# Fitting a minibinder to an AIR carboxylase family protein

How can a small helical protein cover a surface that mixes greasy side chains with an acid, an amide and exposed backbone? Burying nonpolar groups is generally favorable, but polar groups stripped of water need new partners. That is the problem posed by this patch of helices and loops on an AIR carboxylase family protein from a Thermoleophilia bacterium. All structures and outcomes here are computed predictions, untested by experiment.

Target sequence: MNDDPHEIQLGHARSAEGPGVSAATREQVEEIFEQFGEAHPPVAFIVASRDEWTAAENAAGELTTRGIDHHTHELSPTRSPEVLDEFLSNAGMRGIRVIIATAGEVPWLPSMVATRTDLPVIGVPMESHTVGGLDTLLATAQAPAGMPVACMGIGNVRNAAIFAARILGAAPLPPRG

Starting binder: DEVERIIRRLRDTPDADEATLRRFFDELMRELARARDAGDVDTWFATMKALREVLKRLAERAR

Predicted complex (target, then binder):
Amino acid sequence: MNDDPHEIQLGHARSAEGPGVSAATREQVEEIFEQFGEAHPPVAFIVASRDEWTAAENAAGELTTRGIDHHTHELSPTRSPEVLDEFLSNAGMRGIRVIIATAGEVPWLPSMVATRTDLPVIGVPMESHTVGGLDTLLATAQAPAGMPVACMGIGNVRNAAIFAARILGAAPLPPRG
Amino acid sequence: DEVERIIRRLRDTPDADEATLRRFFDELMRELARARDAGDVDTWFATMKALREVLKRLAERAR
Repeated sequence: MNDDPHEIQLGHARSAEGPGVSAATREQVEEIFEQFGEAHPPVAFIVASRDEWTAAENAAGELTTRGIDHHTHELSPTRSPEVLDEFLSNAGMRGIRVIIATAGEVPWLPSMVATRTDLPVIGVPMESHTVGGLDTLLATAQAPAGMPVACMGIGNVRNAAIFAARILGAAPLPPRG
Repeated sequence: DEVERIIRRLRDTPDADEATLRRFFDELMRELARARDAGDVDTWFATMKALREVLKRLAERAR
């Protein structure tokens, strides 16, 4: 009856070191969110590369002119998948209300994000060197059922920013009577 | 499953001509639609990766 030492043996493998999220990953994500104090800005851009980061920052002026706080995160699902997953699991609790994800270096990044959050996801297929963006457009527009992505035009990060502003400005649903 | 069979065929035919690549594209698009409608995330990602490879090969041959 007293095999509670197995909780410690199981515990030291379960929560910090197991197939879930490591303590190191949780600390890394906490450091990301701590830079914003009480709450993350309501709009988060998630990009997988520096080129996509630059495109997001160039488009973010549409949010700035509207007085909407935002931040761009370079989070690669191929280099740091656990960091991306932990970031997304905290996103709504930390103040994020809309996510803009680019489909560039990783064409399925917006769809991958949508499978890991209940927040609205706006996807921007970026122009690809080889096929002009057909691969990124396909991956963004064909997200699996139940995990929606709002797909913008190829390269149109500006419209993603404007759409995020429209989502934030939409009236909440009336309370049920 | 069907997507894994298509992926093996694609890997085993690096010199596939345009007509063969277009048949792979059509097969993968049907599998994508099936996975999409079912919400089958794992199959969806595998199919999308294969579709990207076919699109890249088609673009290279169009030159």

Each design makes one edit to the baseline, the best binder so far, beginning with this starting sequence.

## Helix 3 and the turn leading into it

Q: Binder Lys56, on helix 3, rests against target Thr130. What does K56Y do?

A: Predicted affinity rises, and K56Y joins the baseline. Tyr56 keeps the Thr130 contact, reaches target Val131 and hydrogen bonds to target Asp135, while binder Met48 gains contact with target Trp108. Tyrosine probably suits this mixed surface by offering a ring to the loop and a hydroxyl to the acid.

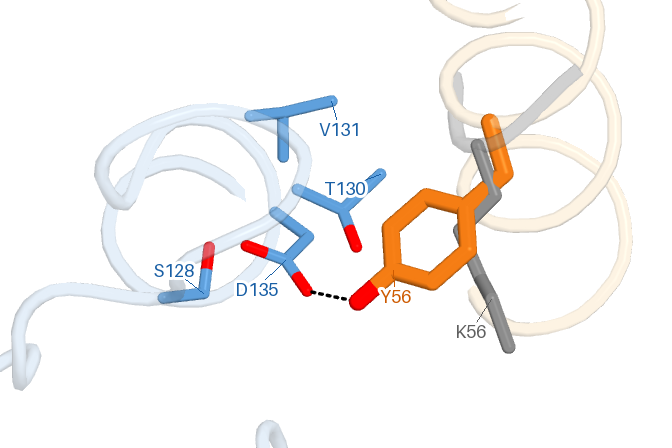
K56Y near target Thr130, Val131 and Asp135, with the old side chain gray, the new one orange and target residues blue. Throughout, dashed lines are the polar contacts of just the one model drawn; only those that persist from model to model count as bonds in the text.

Q: Binder Arg36, on helix 2, lies against target Gln142 and hydrogen bonds to it, while its backbone hydrogen bonds to that of target Ala145. How does R36Q fare?

A: It is predicted to bind far worse, so Arg36 stays. Gln36 makes the same contacts, which leaves the loss unexplained. Arginine's charge or length may matter.

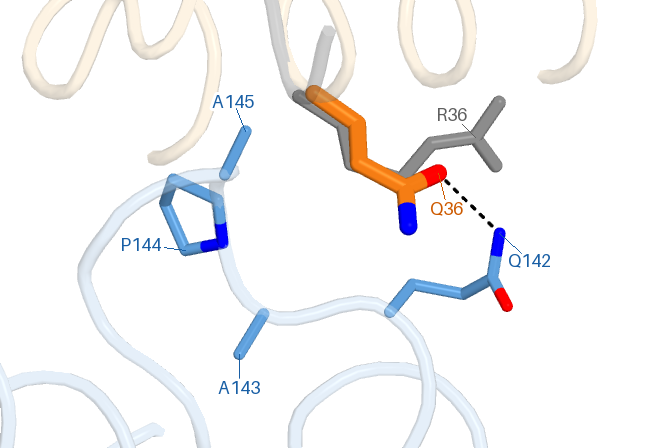
R36Q beside target Gln142 through Ala145.

Q: Binder Phe45, on helix 3, meets target Trp108 and Met112. What follows from F45V?

A: Predicted affinity falls, and the edit is dropped. Val45 keeps Met112 but loses Trp108, although binder Val41 and Trp44 now also touch Met112. Valine may be too short to span both target side chains, and its beta branching suits helices less well.

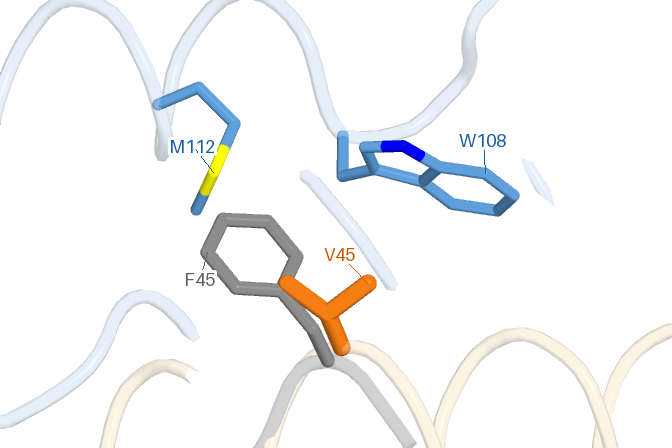
F45V with target Trp108 and Met112.

Q: Binder Gly39, in the loop before helix 3, only grazes target Pro144, Ala145 and Met147. What happens with G39Y?

A: The calculation strongly disfavors it, and Gly39 remains. The binder can no longer be placed reliably, so there are no new contacts to interpret. A large ring may crowd the target loop, or the turn may need backbone angles that glycine adopts easily.

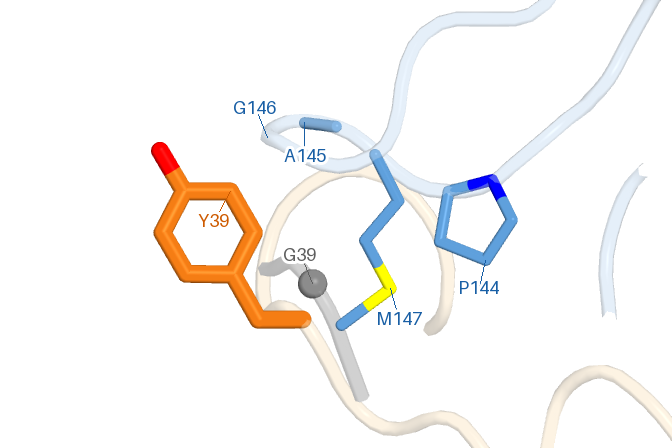
G39Y next to target Pro144 through Met147.

## Around target Leu138 and Gln142

Q: Binder Met29, on helix 2, touches target Leu138. How does M29F compare?

A: Predicted affinity is about the same, and the baseline keeps Met29. Phe29 also touches Leu138, suggesting that either nonpolar side chain can cover it.

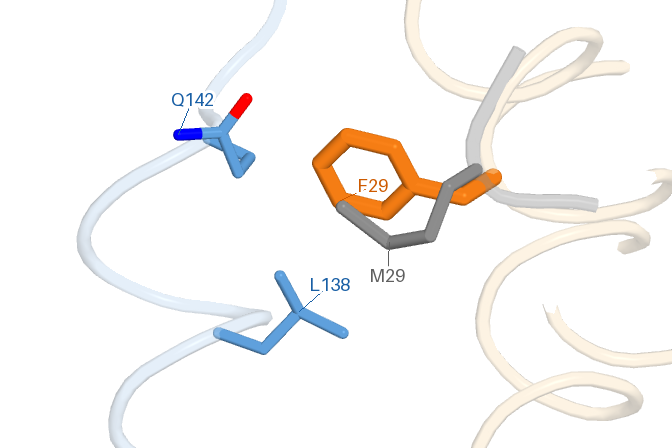
M29F near target Leu138 and Gln142.

Q: Binder Leu55, on helix 3, sits against target Leu134 and Asp135. What is the effect of L55M?

A: It is expected neither to help nor to hurt, and is not kept. Met55 retains Asp135 and trades Leu134 for target Leu138, which binder Leu51 stops touching. The packing seems to be rearranged without net gain.

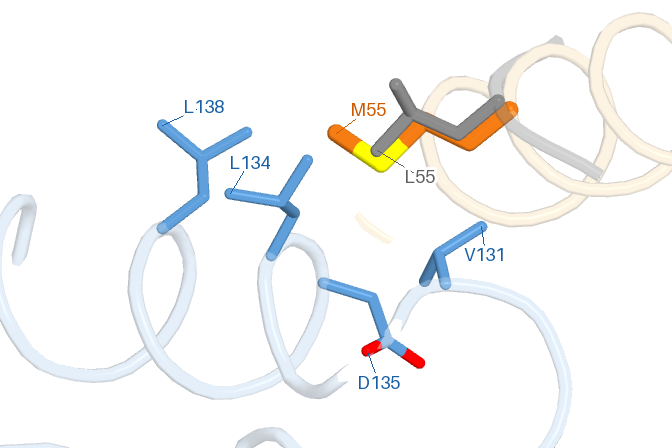
L55M among target Val131, Leu134, Asp135 and Leu138.

Q: Binder Met48, on helix 3, contacts target Trp108, Leu138 and Ala139. What does M48L do?

A: Predicted affinity decreases, so Met48 stays. Leu48 has the same partners, while binder Phe45 loses target Met112 and binder Val41 gains target Pro144. These contacts give no clear cause, though branched leucine may settle less comfortably than flexible methionine.

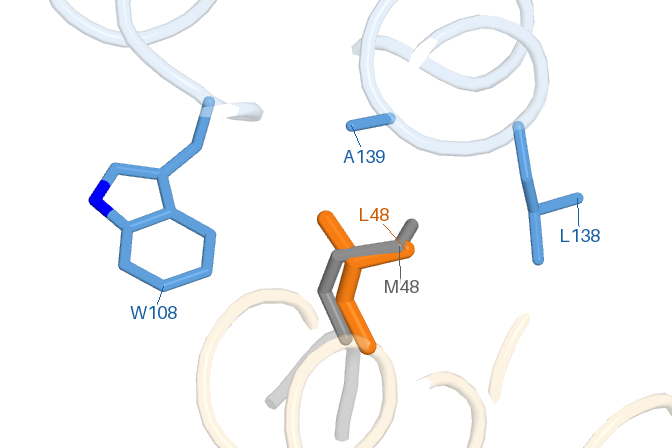
M48L with target Trp108, Leu138 and Ala139.

Q: Binder Arg36 still holds target Gln142 and the backbone of target Ala145. How does R36W fare?

A: It is expected to hurt greatly and is discarded. No dependable binding arrangement emerges. As with glutamine, the long, positively charged side chain is gone, and the bulky indole may also fit poorly.

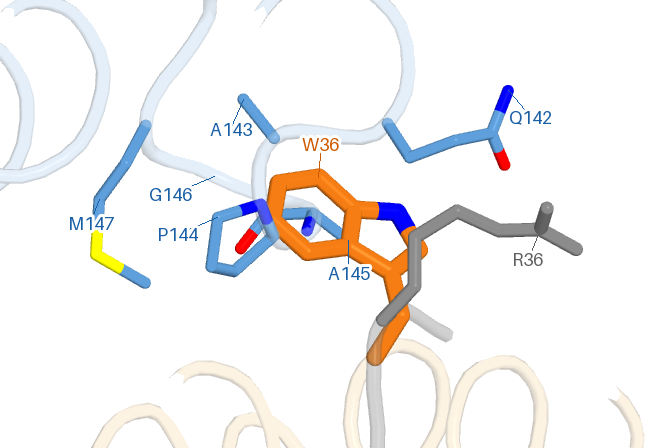
R36W laid onto the earlier design's pose, beside target Gln142 through Met147.

## Facing target Trp108 and Met112

Q: Binder Arg52, on helix 3, touches target Pro107 and forms a salt bridge with target Asp135. What follows from R52I?

A: The design is predicted to bind better and becomes the baseline. Ile52 gives up the salt bridge but still touches Pro107 and Asp135, and it adds target Trp108, which binder Met48 releases. Nonpolar packing against proline and tryptophan plausibly outweighs an ion pair that must compete with water.

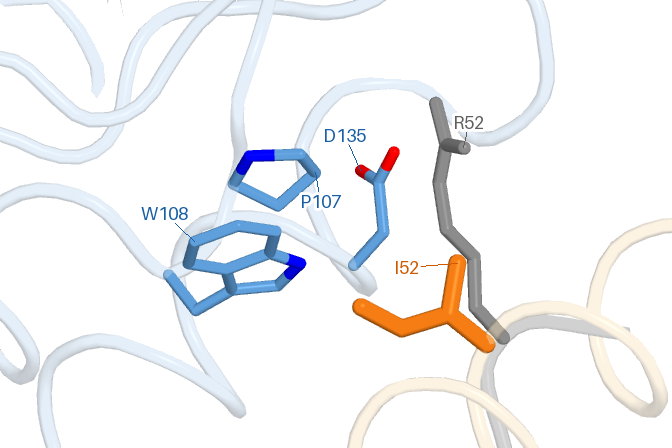
R52I with target Pro107, Trp108 and Asp135.

Q: Binder Val41, early in helix 3, leans on target Thr115 and Met147. What happens with V41A?

A: Predicted affinity holds roughly steady, and Val41 remains. Ala41 keeps only Met147, while binder Phe45 gains target Ser111. Valine's contact with Thr115 appears dispensable, or is offset by that shift.

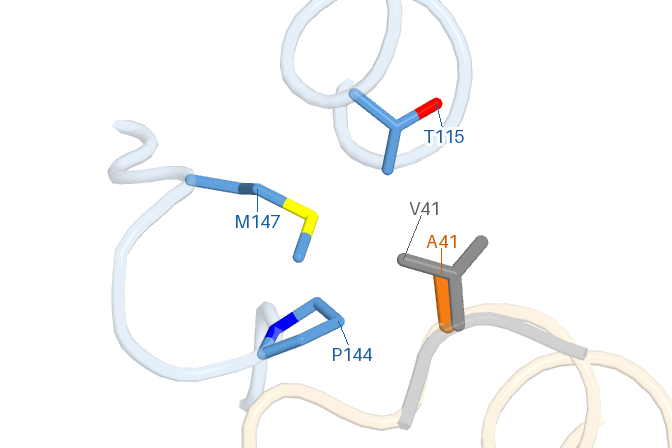
V41A near target Thr115, Pro144 and Met147.

Q: In this baseline, binder Phe45 touches target Trp108, Met112 and Thr115. What does F45W do?

A: Predicted affinity falls sharply, and the edit is dropped. Despite its size, Trp45 contacts only Trp108. The indole is probably too bulky to settle toward Met112 and Thr115.

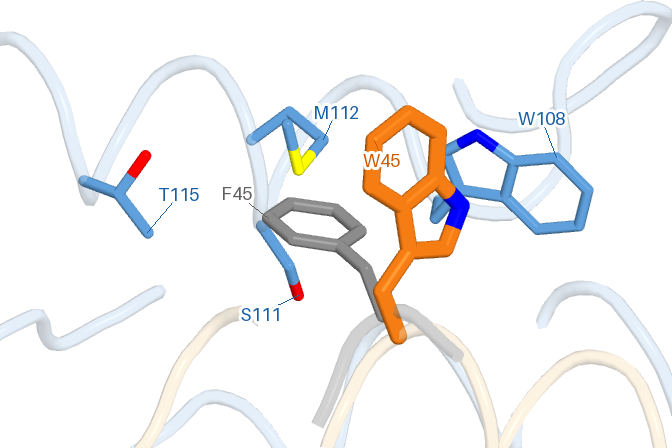
F45W among target Trp108, Ser111, Met112 and Thr115.

Q: Starting from the same binder Phe45, against target Trp108, Met112 and Thr115, how does F45L fare?

A: It is favored by the calculation and carried forward. Leu45 touches Trp108 and Met112, binder Val41 gains Met112, and binder Trp44 loses target Ala139. Leucine bridges the pair that valine and tryptophan fail to span, and may do so with less crowding than phenylalanine.

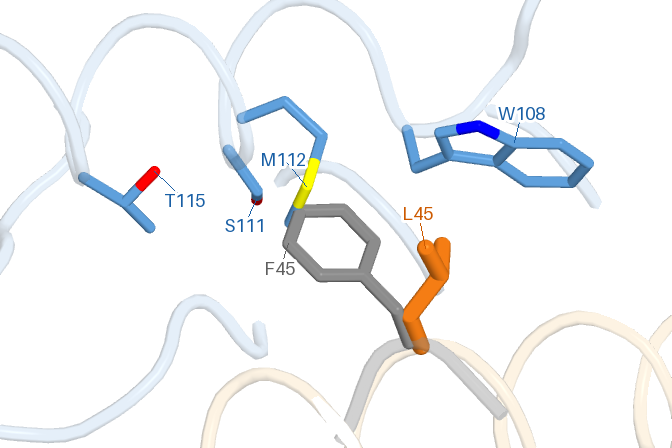
F45L among target Trp108, Ser111, Met112 and Thr115.

Q: Binder Trp44, on helix 3, nestles among target Trp108, Ser111, Met112, Gln142, Ala143 and Pro144, hydrogen bonding to the Gln142 backbone. What is the effect of W44M?

A: The design is predicted to bind far worse, so Trp44 stays. The variant's position on the target is uncertain. Methionine has neither the broad ring nor its hydrogen bond donor, and either loss could be responsible.

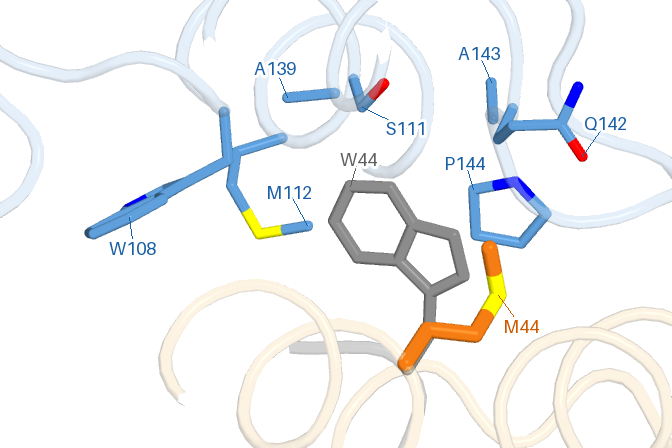
W44M laid onto the earlier design's pose, with target Trp108, Met112, Gln142 and Pro144.

## The interface rim and its surroundings

Q: Binder Leu55 now touches just target Asp135. What happens with L55W?

A: Predicted affinity decreases steeply, and Leu55 is retained. Trp55 spreads over target Val131, Leu134, Asp135 and Leu138, but binder Tyr56 loses Val131 and binder Leu32 loses target Gln142. The ring may win its contacts by disturbing the fit elsewhere, a cost that slimmer methionine seems to avoid.

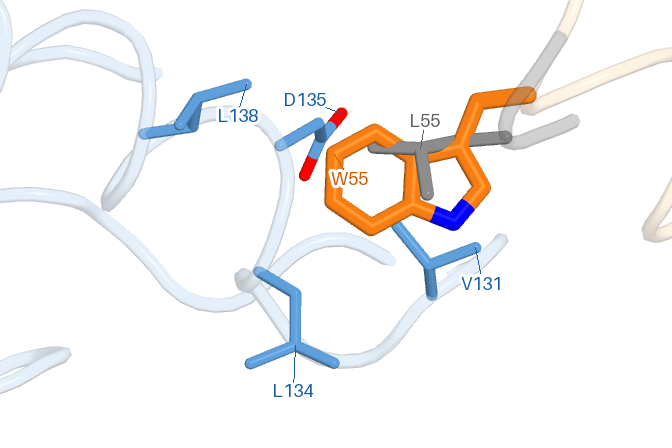
L55W among target Val131, Leu134, Asp135 and Leu138.

Q: Binder Lys49, on helix 3, lies along target Trp108. How does K49Q compare?

A: The calculation shows no real preference, so Lys49 stays. Gln49 also meets Trp108, suggesting that this contact does not depend on a positive charge.

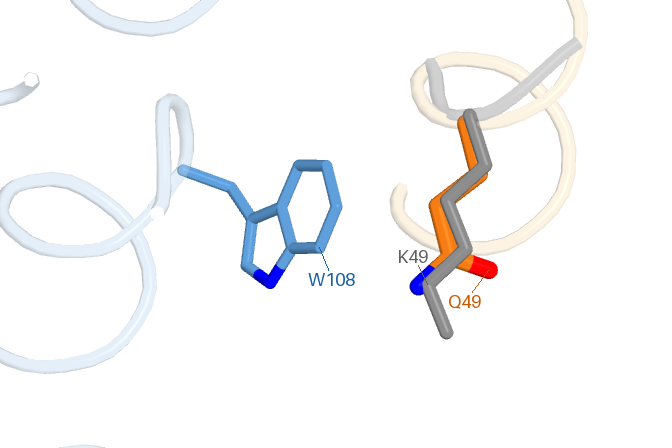
K49Q beside target Trp108.

Q: Binder Arg34, on helix 2, makes no lasting contact with the target. What does R34K do?

A: Predicted affinity is essentially unchanged, and the edit is not kept. Lys34 likewise has no consistent target partner and preserves the charge, so the interface probably notices little.

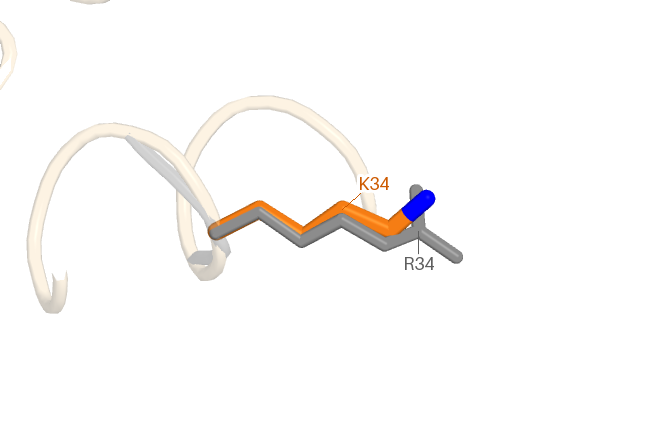
R34K, with no target residue close enough to be drawn.

Q: Binder Val41 now contacts target Met112, Thr115 and Met147. What follows from V41L?

A: It is expected to hurt, and Val41 remains. Leu41 keeps only Thr115. Since alanine is tolerated in an earlier baseline, this space seems to accept small side chains more readily than longer ones.

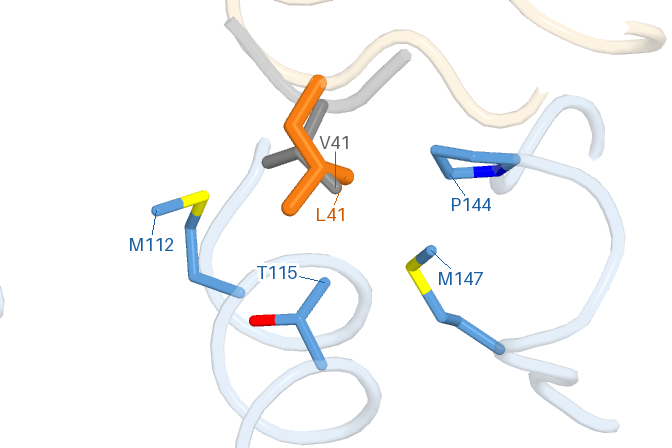
V41L near target Met112, Thr115, Pro144 and Met147.

## The whole interface

The best design overall carries K56Y, R52I and F45L. It is predicted to bind far better than the starting binder, and its interface is modelled with confidence.

Final binder: DEVERIIRRLRDTPDADEATLRRFFDELMRELARARDAGDVDTWLATMKALIEVLYRLAERAR

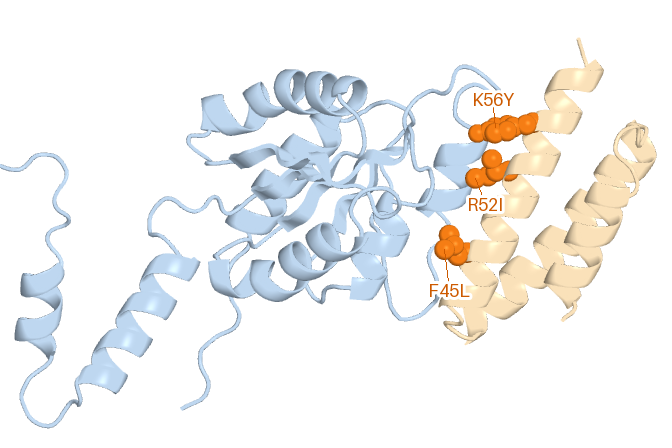
The final complex, with the target pale blue, the binder pale orange and side chains that differ from the start as orange spheres.

The predictions favor a largely nonpolar face on binder helix 3, supported by well placed hydrogen bonds. Binder Trp44 supplies a broad ring and a donor for the target Gln142 backbone. Leucine is preferred at binder position 45 to span target Trp108 and Met112, flexible methionine at 48 against target Leu138 and Ala139, and isoleucine at 52 beside target Pro107 and Trp108. Binder Tyr56 covers target Thr130 and Val131 while giving target Asp135 a polar partner. Near the target loop from Gln142 to Met147, the calculation favors keeping binder Arg36 and Gly39.

Binder positions 29, 34 and 49 tolerate the replacements tried, position 41 accepts valine or alanine, and position 55 accepts leucine or methionine. The predictions argue against replacing Trp44 with methionine, shortening position 45 to valine, putting leucine at 41 or 48, or exchanging Arg36 for glutamine. They also strongly disfavor tryptophan at 36, 45 or 55 and tyrosine at 39, where extra bulk appears to cost more in fit than it returns in contact.